# Editing a minibinder against a Serratia oxidoreductase

The target was an LLM class flavin-dependent oxidoreductase from Serratia.

Target sequence: MKLGAFLMPAHPRYRSLHDGHYHDLDTLSFLDKIGFDEAWIGEHYTMPAEPCPSPDLLIAQAILQTERIKLAPGAFMLPFHHPAELAHRICWLDHISKGRLMVGIGASGTTLDLDMFDIDHKSGVHREMTAESIAIMMRFWNSDGPFEFKGKYWTARRPADQWDKTSSPINHPIRQ

Starting binder sequence: MEEIDYAVEAEGYKLVIYRDGDKYSFYIYKNGDLEVELDDDDNFFGMIVFDLRKNEFYPVYFES

In silico complex, binder last:
Amino acid sequence: MKLGAFLMPAHPRYRSLHDGHYHDLDTLSFLDKIGFDEAWIGEHYTMPAEPCPSPDLLIAQAILQTERIKLAPGAFMLPFHHPAELAHRICWLDHISKGRLMVGIGASGTTLDLDMFDIDHKSGVHREMTAESIAIMMRFWNSDGPFEFKGKYWTARRPADQWDKTSSPINHPIRQ
Amino acid sequence: MEEIDYAVEAEGYKLVIYRDGDKYSFYIYKNGDLEVELDDDDNFFGMIVFDLRKNEFYPVYFES
């Protein structure tokens, strides 16, 4: 049986952002010690009691204080990130965690977060952006040569020009 | 009547959003075979996990 925890993370409004962050790190270390298999960390912007916008920043510190637990955005809100940038950030985080990263994918259901990013929640655009983002990231993670992806929401490419012949793609996650 | 709202392909996967009135569903096909199906009632998109080791998608469902 796998044991998983989901962190918003939630904090009372009187708690400073600094204290909230270190409380969350302590929680993840504790979950690791007591044998939890996974921890999932949310992405939020406008909800007052859930102030963490960057699950990857928390994960990047947590990997230094944990030994076994899998760590995951649950979820990255894909409409809020350029997919070329996120694909590389995910790949990097996967490698520095030595393969302990899992990735939850979401389109966001938080109306005010969507509004903050100039997305009308009634339009369904965030769902389309999420599908397109996945496709673009899959291109970075699974191909080696130049490409151009002209989507409805983003244009992204791996340029044909190279700095030298010995350059390797740095955008492939660890594989089994 | 169910209609395609958006579709995109990459790396052997096809990702399709269907719309039926006010309801949406998300499908991921791997080489033509359905691998994931989620709708708005399943907390759509917040519950798709990408397995970085296997290069595969799977849904995660919450029960209330």
């Amino acid at each position: 049986m796998k044991l998983g925890a989901f962190l918003m993370p939630a904090h009372p409004r009187y708690r400073s952002l600094h204290d909230g962050h270190y409380h969350d790190l302590d929680t993840l270390s504790f979950l690791d010690k007591i044998g939890f298999d996974e921890a999932w960390i949310g992405e939020h912007y406008t909800m007052p009691a859930e102030p963490c916008p960057s699950p990857d920043l928390l994960i990047a510190q947590a990997i230094l204080q944990t030994e076994r637990i899998k760590l995951a955005p649950g979820a990255f809100m894909l409409p809020f990130h350029h997919p070329a940038e996120l694909a590389h950030r995910i790949c990097w985080l996967d490698h520095i965690s030595k393969g302990r990263l899992m990735v939850g994918i979401g389109a966001s259901g938080t109306t005010l977060d969507l509004d903050m990013f100039d997305i009308d929640h009634k339009s369904g655009v965030h769902r389309e952006m999420t599908a397109e983002s996945i496709a673009i990231m899959m291109r970075f993670w699974n191909s080696d040569g130049p490409f151009e992806f002209k989507g409805k929401y983003w244009t992204a490419r791996r340029p044909a020009d190279q700095w030298d012949k010995t350059s390797s793609p740095i955008n492939h996650p660890i594989r089994q | 009547m169910e209609e395609i709202d958006y579709a995109v392909e990459a790396e052997g996967y096809k990702l399709v959003i269907y719309r039926d009135g006010d309801k949406y569903s998300f499908y991921i096909y791997k080489n033509g075979d359905l691998e994931v199906e989620l709708d708005d009632d399943d907390n759509f998109f917040g519950m798709i996990v990408f397995d970085l080791r296997k290069n595969e998608f799977y849904p995660v469902y919450f029960e209330s």

All structures and outcomes described here were computed predictions, not laboratory measurements.

## Round 1: Ile48 to Asn

In the Ile48 to Asn variant, the predicted interaction with the target was greatly weakened. Ile48, on binder strand 5, had formed a backbone hydrogen bond with target Ile105, but the variant could not be placed reliably. Asn has the same backbone groups, so its polar side chain may have unsettled the strand pairing. The starting design remained the parent sequence.

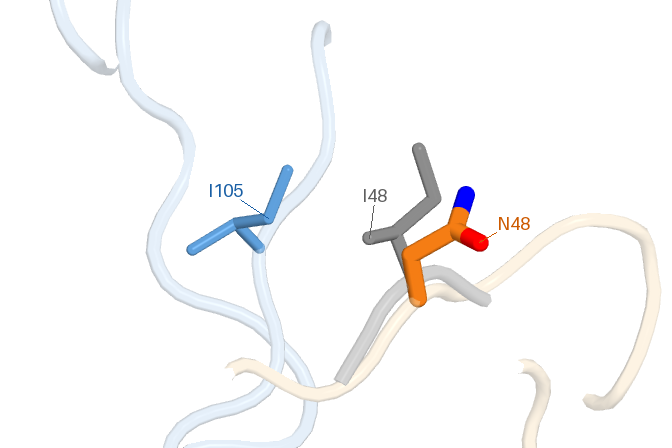
Ile48 to Asn beside target Ile105, with the old side chain gray, the new one orange and the target blue. These views use one predicted model apiece and draw its polar contacts as dashes; the text counts only contacts that most of the models share.

## Round 2: Leu52 to Val

The Leu52 to Val edit was predicted to be affinity-lowering. From a binder loop, Leu52 had touched target Asp94, Leu101, Val103 and Pro173, with a backbone hydrogen bond to Arg175. Val retained only Asp94 and Pro173, probably being too short to fill this largely nonpolar site. The edit was dropped.

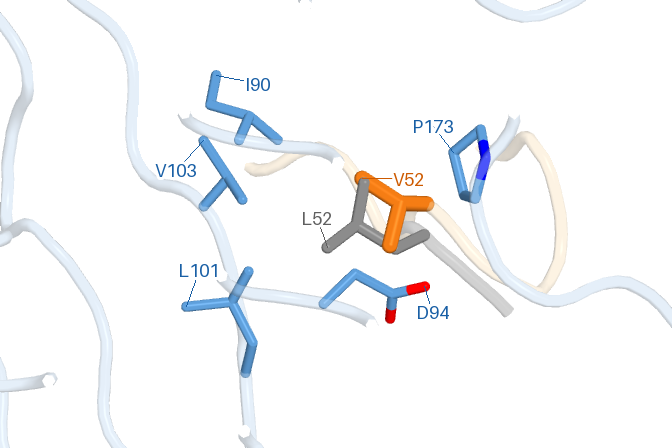
Leu52 to Val among target Ile90, Asp94, Leu101, Val103 and Pro173.

## Round 3: Tyr6 to Ser and Gly46 to His

The binder was modified through Tyr6 to Ser and Gly46 to His, and its predicted affinity fell sharply. On strand 1, Tyr6 had lain against target Glu128, Ala131, Glu132 and Lys152, hydrogen bonding to Glu132. Ser reached only Glu128. Binder position 46 made no lasting contact either way, so the lost ring was the likelier cause, although this round could not separate the edits. Neither was kept.

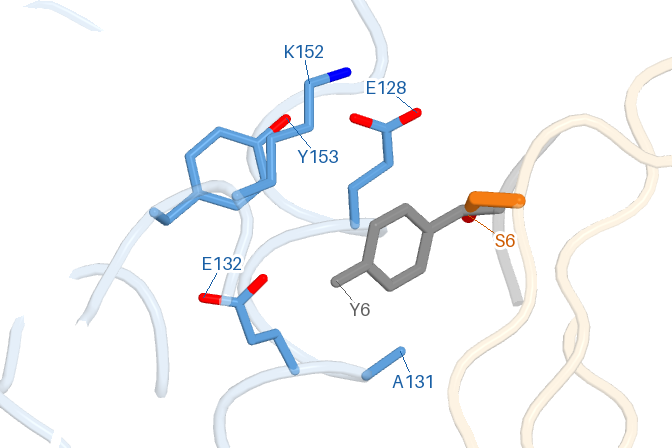
Tyr6 to Ser near target Glu128, Ala131, Glu132 and Lys152.

## Round 4: Ala10 to Pro and Phe45 to Met

The takeaway for Ala10 to Pro with Phe45 to Met was that modelled binding deteriorated badly. Pro10 kept target Ala135 but exchanged Arg139 for Met138, and nearby binder Val8 lost target Phe149. Binder position 45 stayed off the interface. Proline lacks a backbone NH and may have distorted strand 1, though its effect was not isolated. Both edits were discarded.

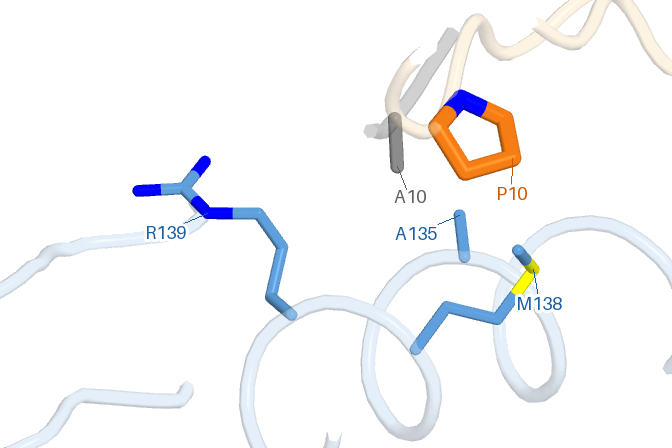
Ala10 to Pro beside target Ala135, Met138 and Arg139.

## Round 5: Tyr13 to Met and Asp40 to Val

The expected effect on affinity of Tyr13 to Met with Asp40 to Val was detrimental. Tyr13, on strand 2, had rested on target Met138, whereas Met found no stable contact. On strand 4, Val40 merely grazed target Arg127, with which Asp had formed a salt bridge. Either loss could have mattered, and the parent sequence stood.

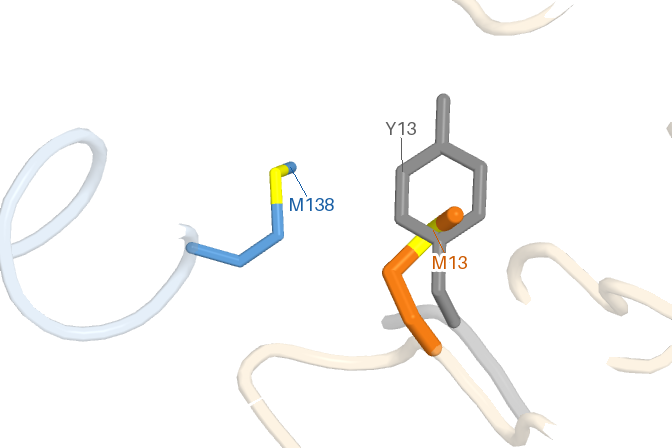
Tyr13 to Met beside target Met138.

## Round 6: Val60 to Lys

The Val60 to Lys variant was predicted to bind about as tightly as the parent sequence. Val60, on strand 6, had made no persistent target contact, while the longer Lys reached target Trp40. That added touch from a flexible side chain apparently offered little, and the edit was not carried forward.

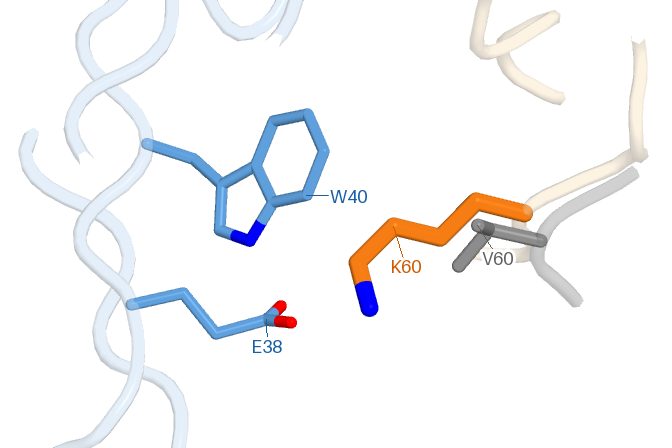
Val60 to Lys near target Glu38 and Trp40.

## Round 7: Glu11 to Asp and Tyr13 to Leu

In the variant with Glu11 to Asp and Tyr13 to Leu, the computed interaction was roughly preserved. The shorter loop residue Asp11 lost target Met138 and Asn142 but held the salt bridge to Arg139. Leu13 kept target Met138 and added Ala135. Conserving the charge and the nonpolar cover seemed sufficient, although opposing effects could have cancelled. The parent sequence was retained.

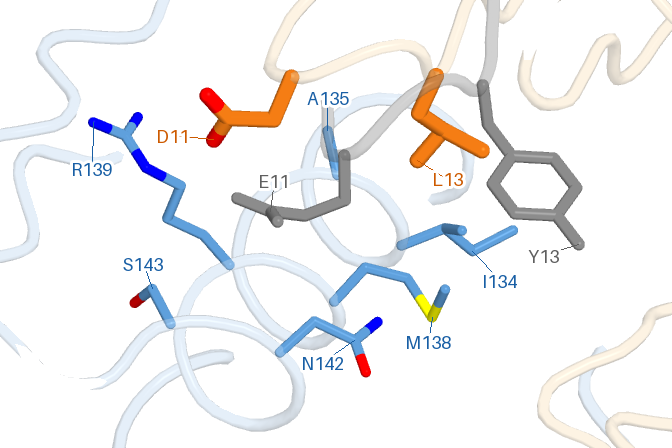
Glu11 to Asp and Tyr13 to Leu near target Ala135, Met138, Arg139 and Asn142.

## Round 8: Phe26 to Met and Ile48 to Arg

The pairing of Phe26 to Met and Ile48 to Arg was predicted to be strongly affinity-lowering. Phe26, on strand 3, had touched target Ala131, and Ile48 had paired with target Ile105. No trustworthy arrangement emerged for the variant. The resemblance to round 1 suggested that position 48 tolerated polar side chains poorly, though Met26 may have contributed. Both edits were dropped.

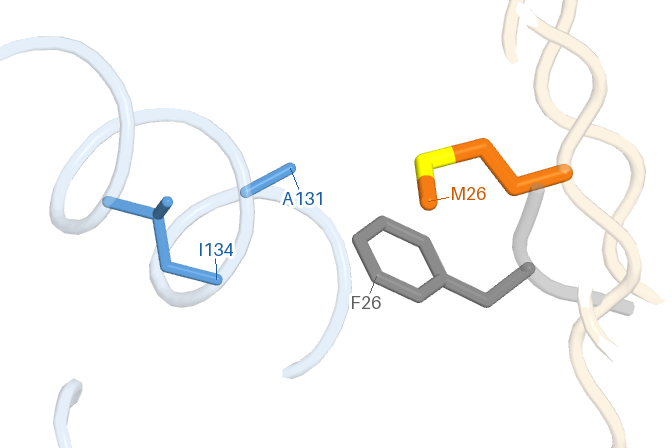
Phe26 to Met near target Ala131 and Ile134, with the variant overlaid on the earlier design's pose.

## Round 9: Phe45 to Met and Gly46 to Leu

Through Phe45 to Met and Gly46 to Leu, strand 5 was modified, and predicted affinity fell. Neither position steadily touched the target before or after. Elsewhere, binder Asn55 lost its hydrogen bond to target Arg175, but the local contacts did not explain the decline. The parent sequence was unchanged.

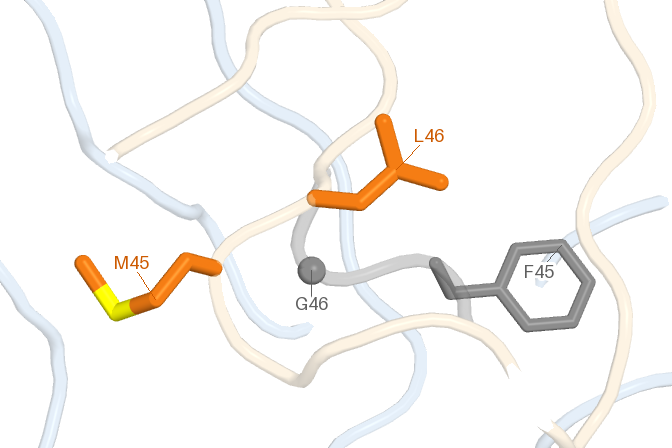
Phe45 to Met and Gly46 to Leu, with the old binder overlaid on the new pose and no target residue near enough to draw.

## Round 10: Tyr6 to Ser

For Tyr6 to Ser alone, the takeaway was a steep deterioration in predicted binding. Ser made no lasting contact, giving up the packing on target Glu128, Ala131, Glu132 and Lys152 and the hydrogen bond to Glu132. This edit thus sufficed for a loss like that of round 3. Ser also carries a hydroxyl, but presumably lacked the ring's reach and surface. It was not kept.

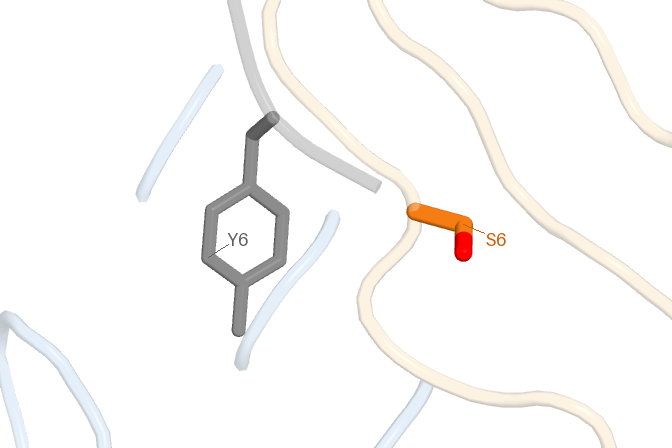
Tyr6 to Ser, with the old binder superposed on the new pose and no target residue within drawing range.

## Round 11: Phe26 to Met and Leu52 to Lys

The computed effect on affinity of Phe26 to Met with Leu52 to Lys was detrimental. Met26 kept target Ala131 and added Thr130. Lys52 gave up the leucine's contacts and touched target Trp141 instead, while neighbouring binder Arg53 lost its salt bridge to target Asp94 and its hydrogen bond to Gly99. A charge at position 52 plausibly disturbed the loop, though the edits were not separated. Neither was adopted.

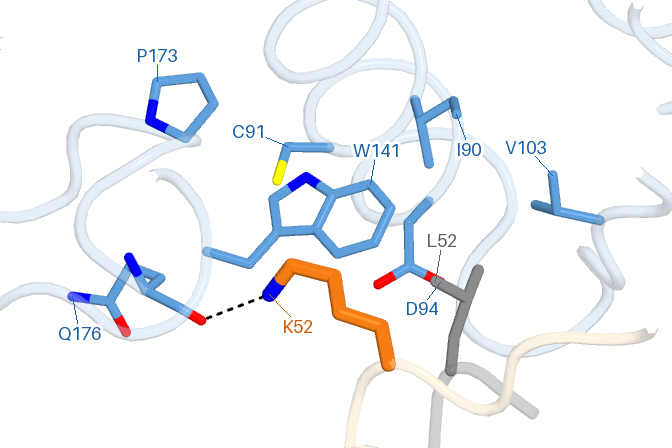
Leu52 to Lys among target Asp94, Val103, Trp141 and Pro173.

## Round 12: Leu15 to Ile

The Leu15 to Ile variant was predicted to bind more tightly than the parent sequence. On strand 2, Ile15 kept target Ala131 and Ile134 and added Ala135, while binder Ile48 gained packing against target Ile105. Beta-branched residues suit strands, and this shape may also have fitted the nonpolar face of the target helix better. The variant became the parent sequence.

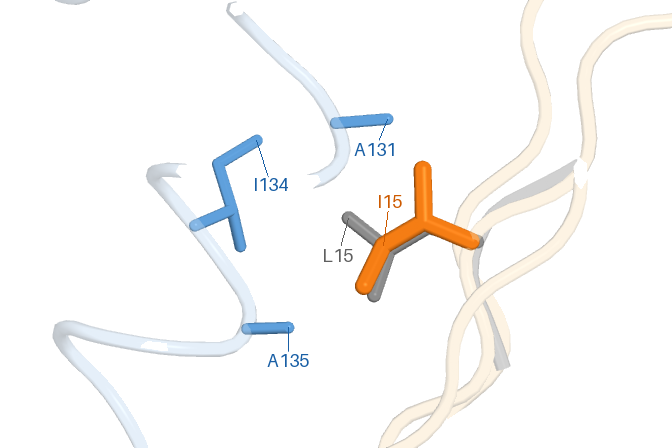
Leu15 to Ile against target Ala131, Ile134 and Ala135.

## Round 13: Ala10 to Phe and Phe57 to Val

In the variant with Ala10 to Phe and Phe57 to Val, the modelled interaction was much weakened. Phe10 reached target Ile134 and Met138 but left Arg139, and binder Glu11 lost target Met138 and Asn142. On strand 6, Phe57 had covered target Ile134 and Met138, whereas Val only brushed Met138. Crowding at position 10, a gap at 57, or both could have been responsible. The edits were discarded.

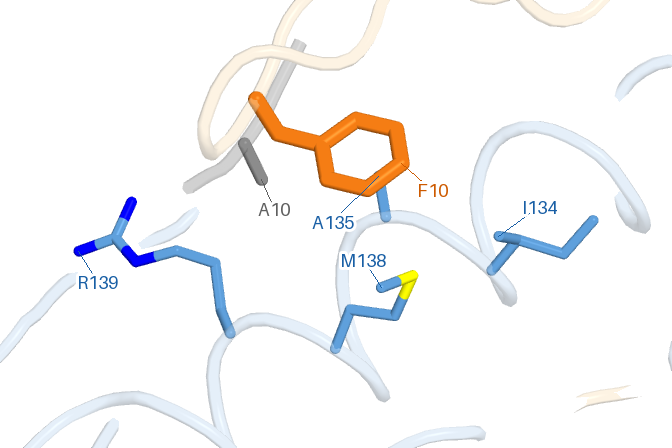
Ala10 to Phe beside target Ile134, Ala135, Met138 and Arg139.

## Round 14: Ala10 to Leu and Leu52 to His

Ala10 to Leu with Leu52 to His was predicted to be strongly affinity-lowering. Leu10 added target Met138, and binder Glu11 again lost Met138 and Asn142, hinting that bulk at position 10 displaced its neighbour. His52 hydrogen bonded to target Asp94 and touched Trp141, but lost the nonpolar Leu101 and Val103. The cost could not be divided between the edits, and neither was kept.

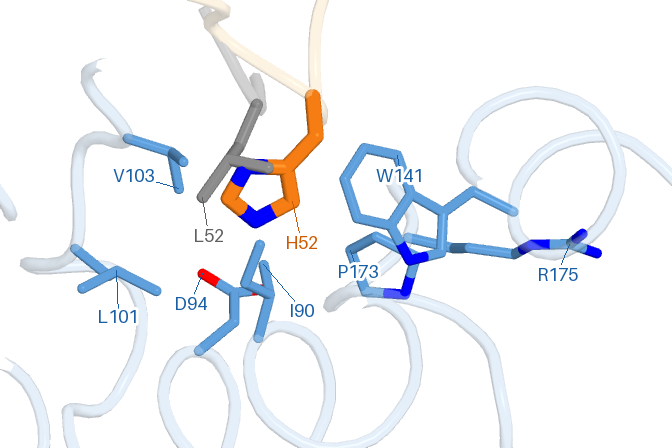
Leu52 to His among target Asp94, Leu101, Val103, Trp141 and Pro173.

## Round 15: Tyr24 to Glu and Ile48 to Leu

The binder was altered through Tyr24 to Glu and Ile48 to Leu, and its expected affinity fell. Glu24, on strand 3, gained a salt bridge to target Arg127, and Leu48 preserved both the backbone bond and the packing with target Ile105. However, binder Tyr6 lost packing on target Glu132 and Lys152, and binder Phe26 lost target Thr130. The new charge pair apparently did not compensate, and the parent sequence stood.

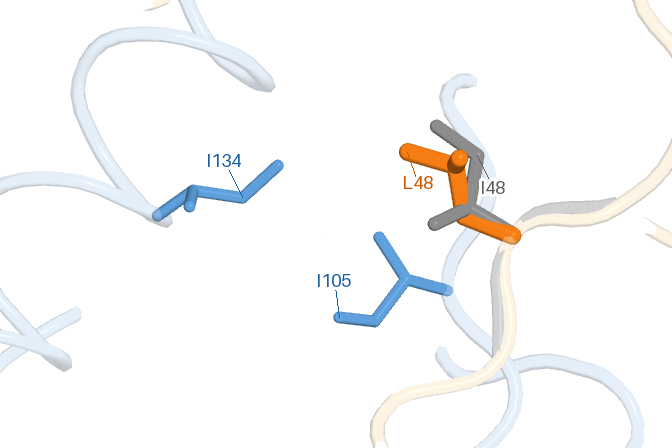
Ile48 to Leu near target Ile105 and Ile134.

## Round 16: Glu11 to Lys

The takeaway for Glu11 to Lys was that predicted binding deteriorated greatly. Lys still touched target Arg139 and Asn142 and hydrogen bonded to the Asn142 backbone, but the Arg139 salt bridge and the Met138 contact were gone. Since Asp had also lost Met138 in round 7 without evident cost, the positive charge beside Arg139 was the likelier problem. The edit was dropped.

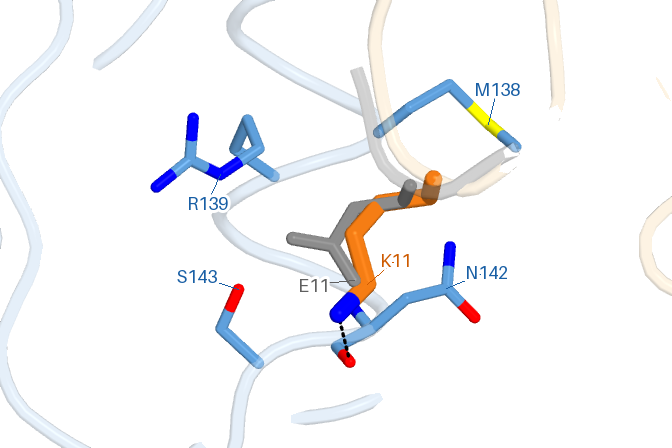
Glu11 to Lys near target Met138, Arg139, Asn142 and Ser143.

## Round 17: Phe26 to Trp and Phe50 to Tyr

The predicted effect on affinity of Phe26 to Trp with Phe50 to Tyr was beneficial. The larger Trp26 kept target Thr130 and Ala131 and traded Ile134 for Arg127. On strand 5, Tyr50 retained the backbone bond to target Val103 and the packing on Met138 and Trp141, and added a hydrogen bond to Arg175, presumably through its hydroxyl. Either new arginine contact could have helped, and both edits were carried forward.

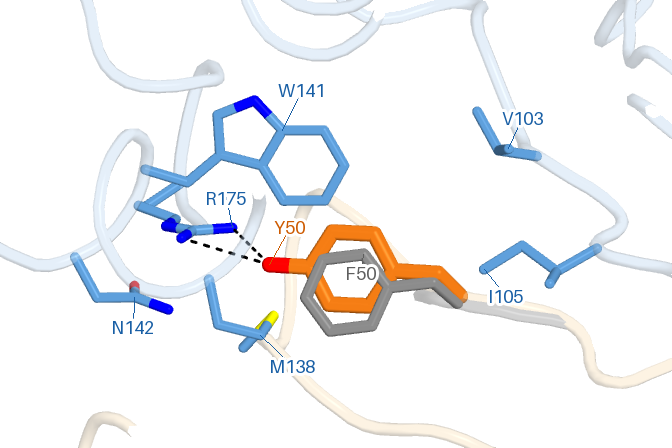
Phe50 to Tyr among target Val103, Met138, Trp141 and Arg175.

## The final design

The best design combined Leu15 to Ile, Phe26 to Trp and Phe50 to Tyr. It was predicted to bind far better than the starting binder, with a confidently modelled interface.

Final binder sequence: MEEIDYAVEAEGYKIVIYRDGDKYSWYIYKNGDLEVELDDDDNFFGMIVYDLRKNEFYPVYFES

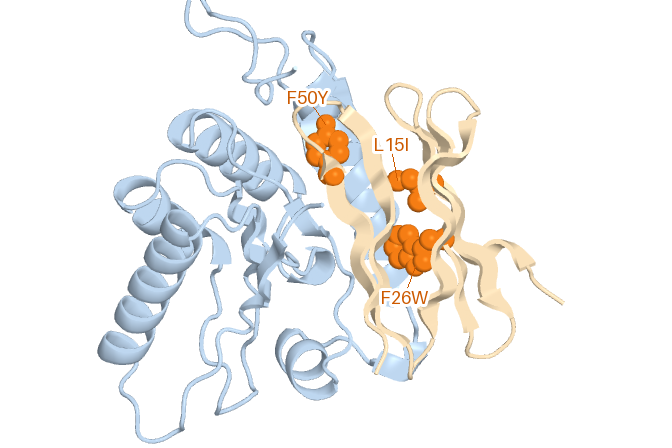
The final complex, with the target pale blue, the binder pale orange and the side chains changed from the start as orange spheres.

## What the target wanted from a binder

Along the target helix from Arg127 to Asn142, the predictions favored closely fitted, mostly nonpolar binder side chains: Tyr at 6, Ile at 15 and, judging from paired edits, a small Ala at 10, Tyr or Leu at 13, Trp at 26 and Phe at 57. They also favored an acidic residue at 11 near target Arg139, although that salt bridge was absent from the final model, and possibly Asp at 40 opposite target Arg127.

Where binder strand 5 paired with target Val103 and Ile105, the favored residues were the hydrophobic Ile at 48 and, alongside Trp26, Tyr at 50. In the following loop, Leu fared best at 52, and the unedited binder Arg53 supplied a salt bridge to target Asp94.

The predictions argued against polar residues at binder position 48, Ser at 6, a positive charge at 11 and shortening Leu52. Less directly, they disfavored polar residues at 52 and bulk or proline at 10. Added contacts often failed to improve predicted binding when existing ones were given up.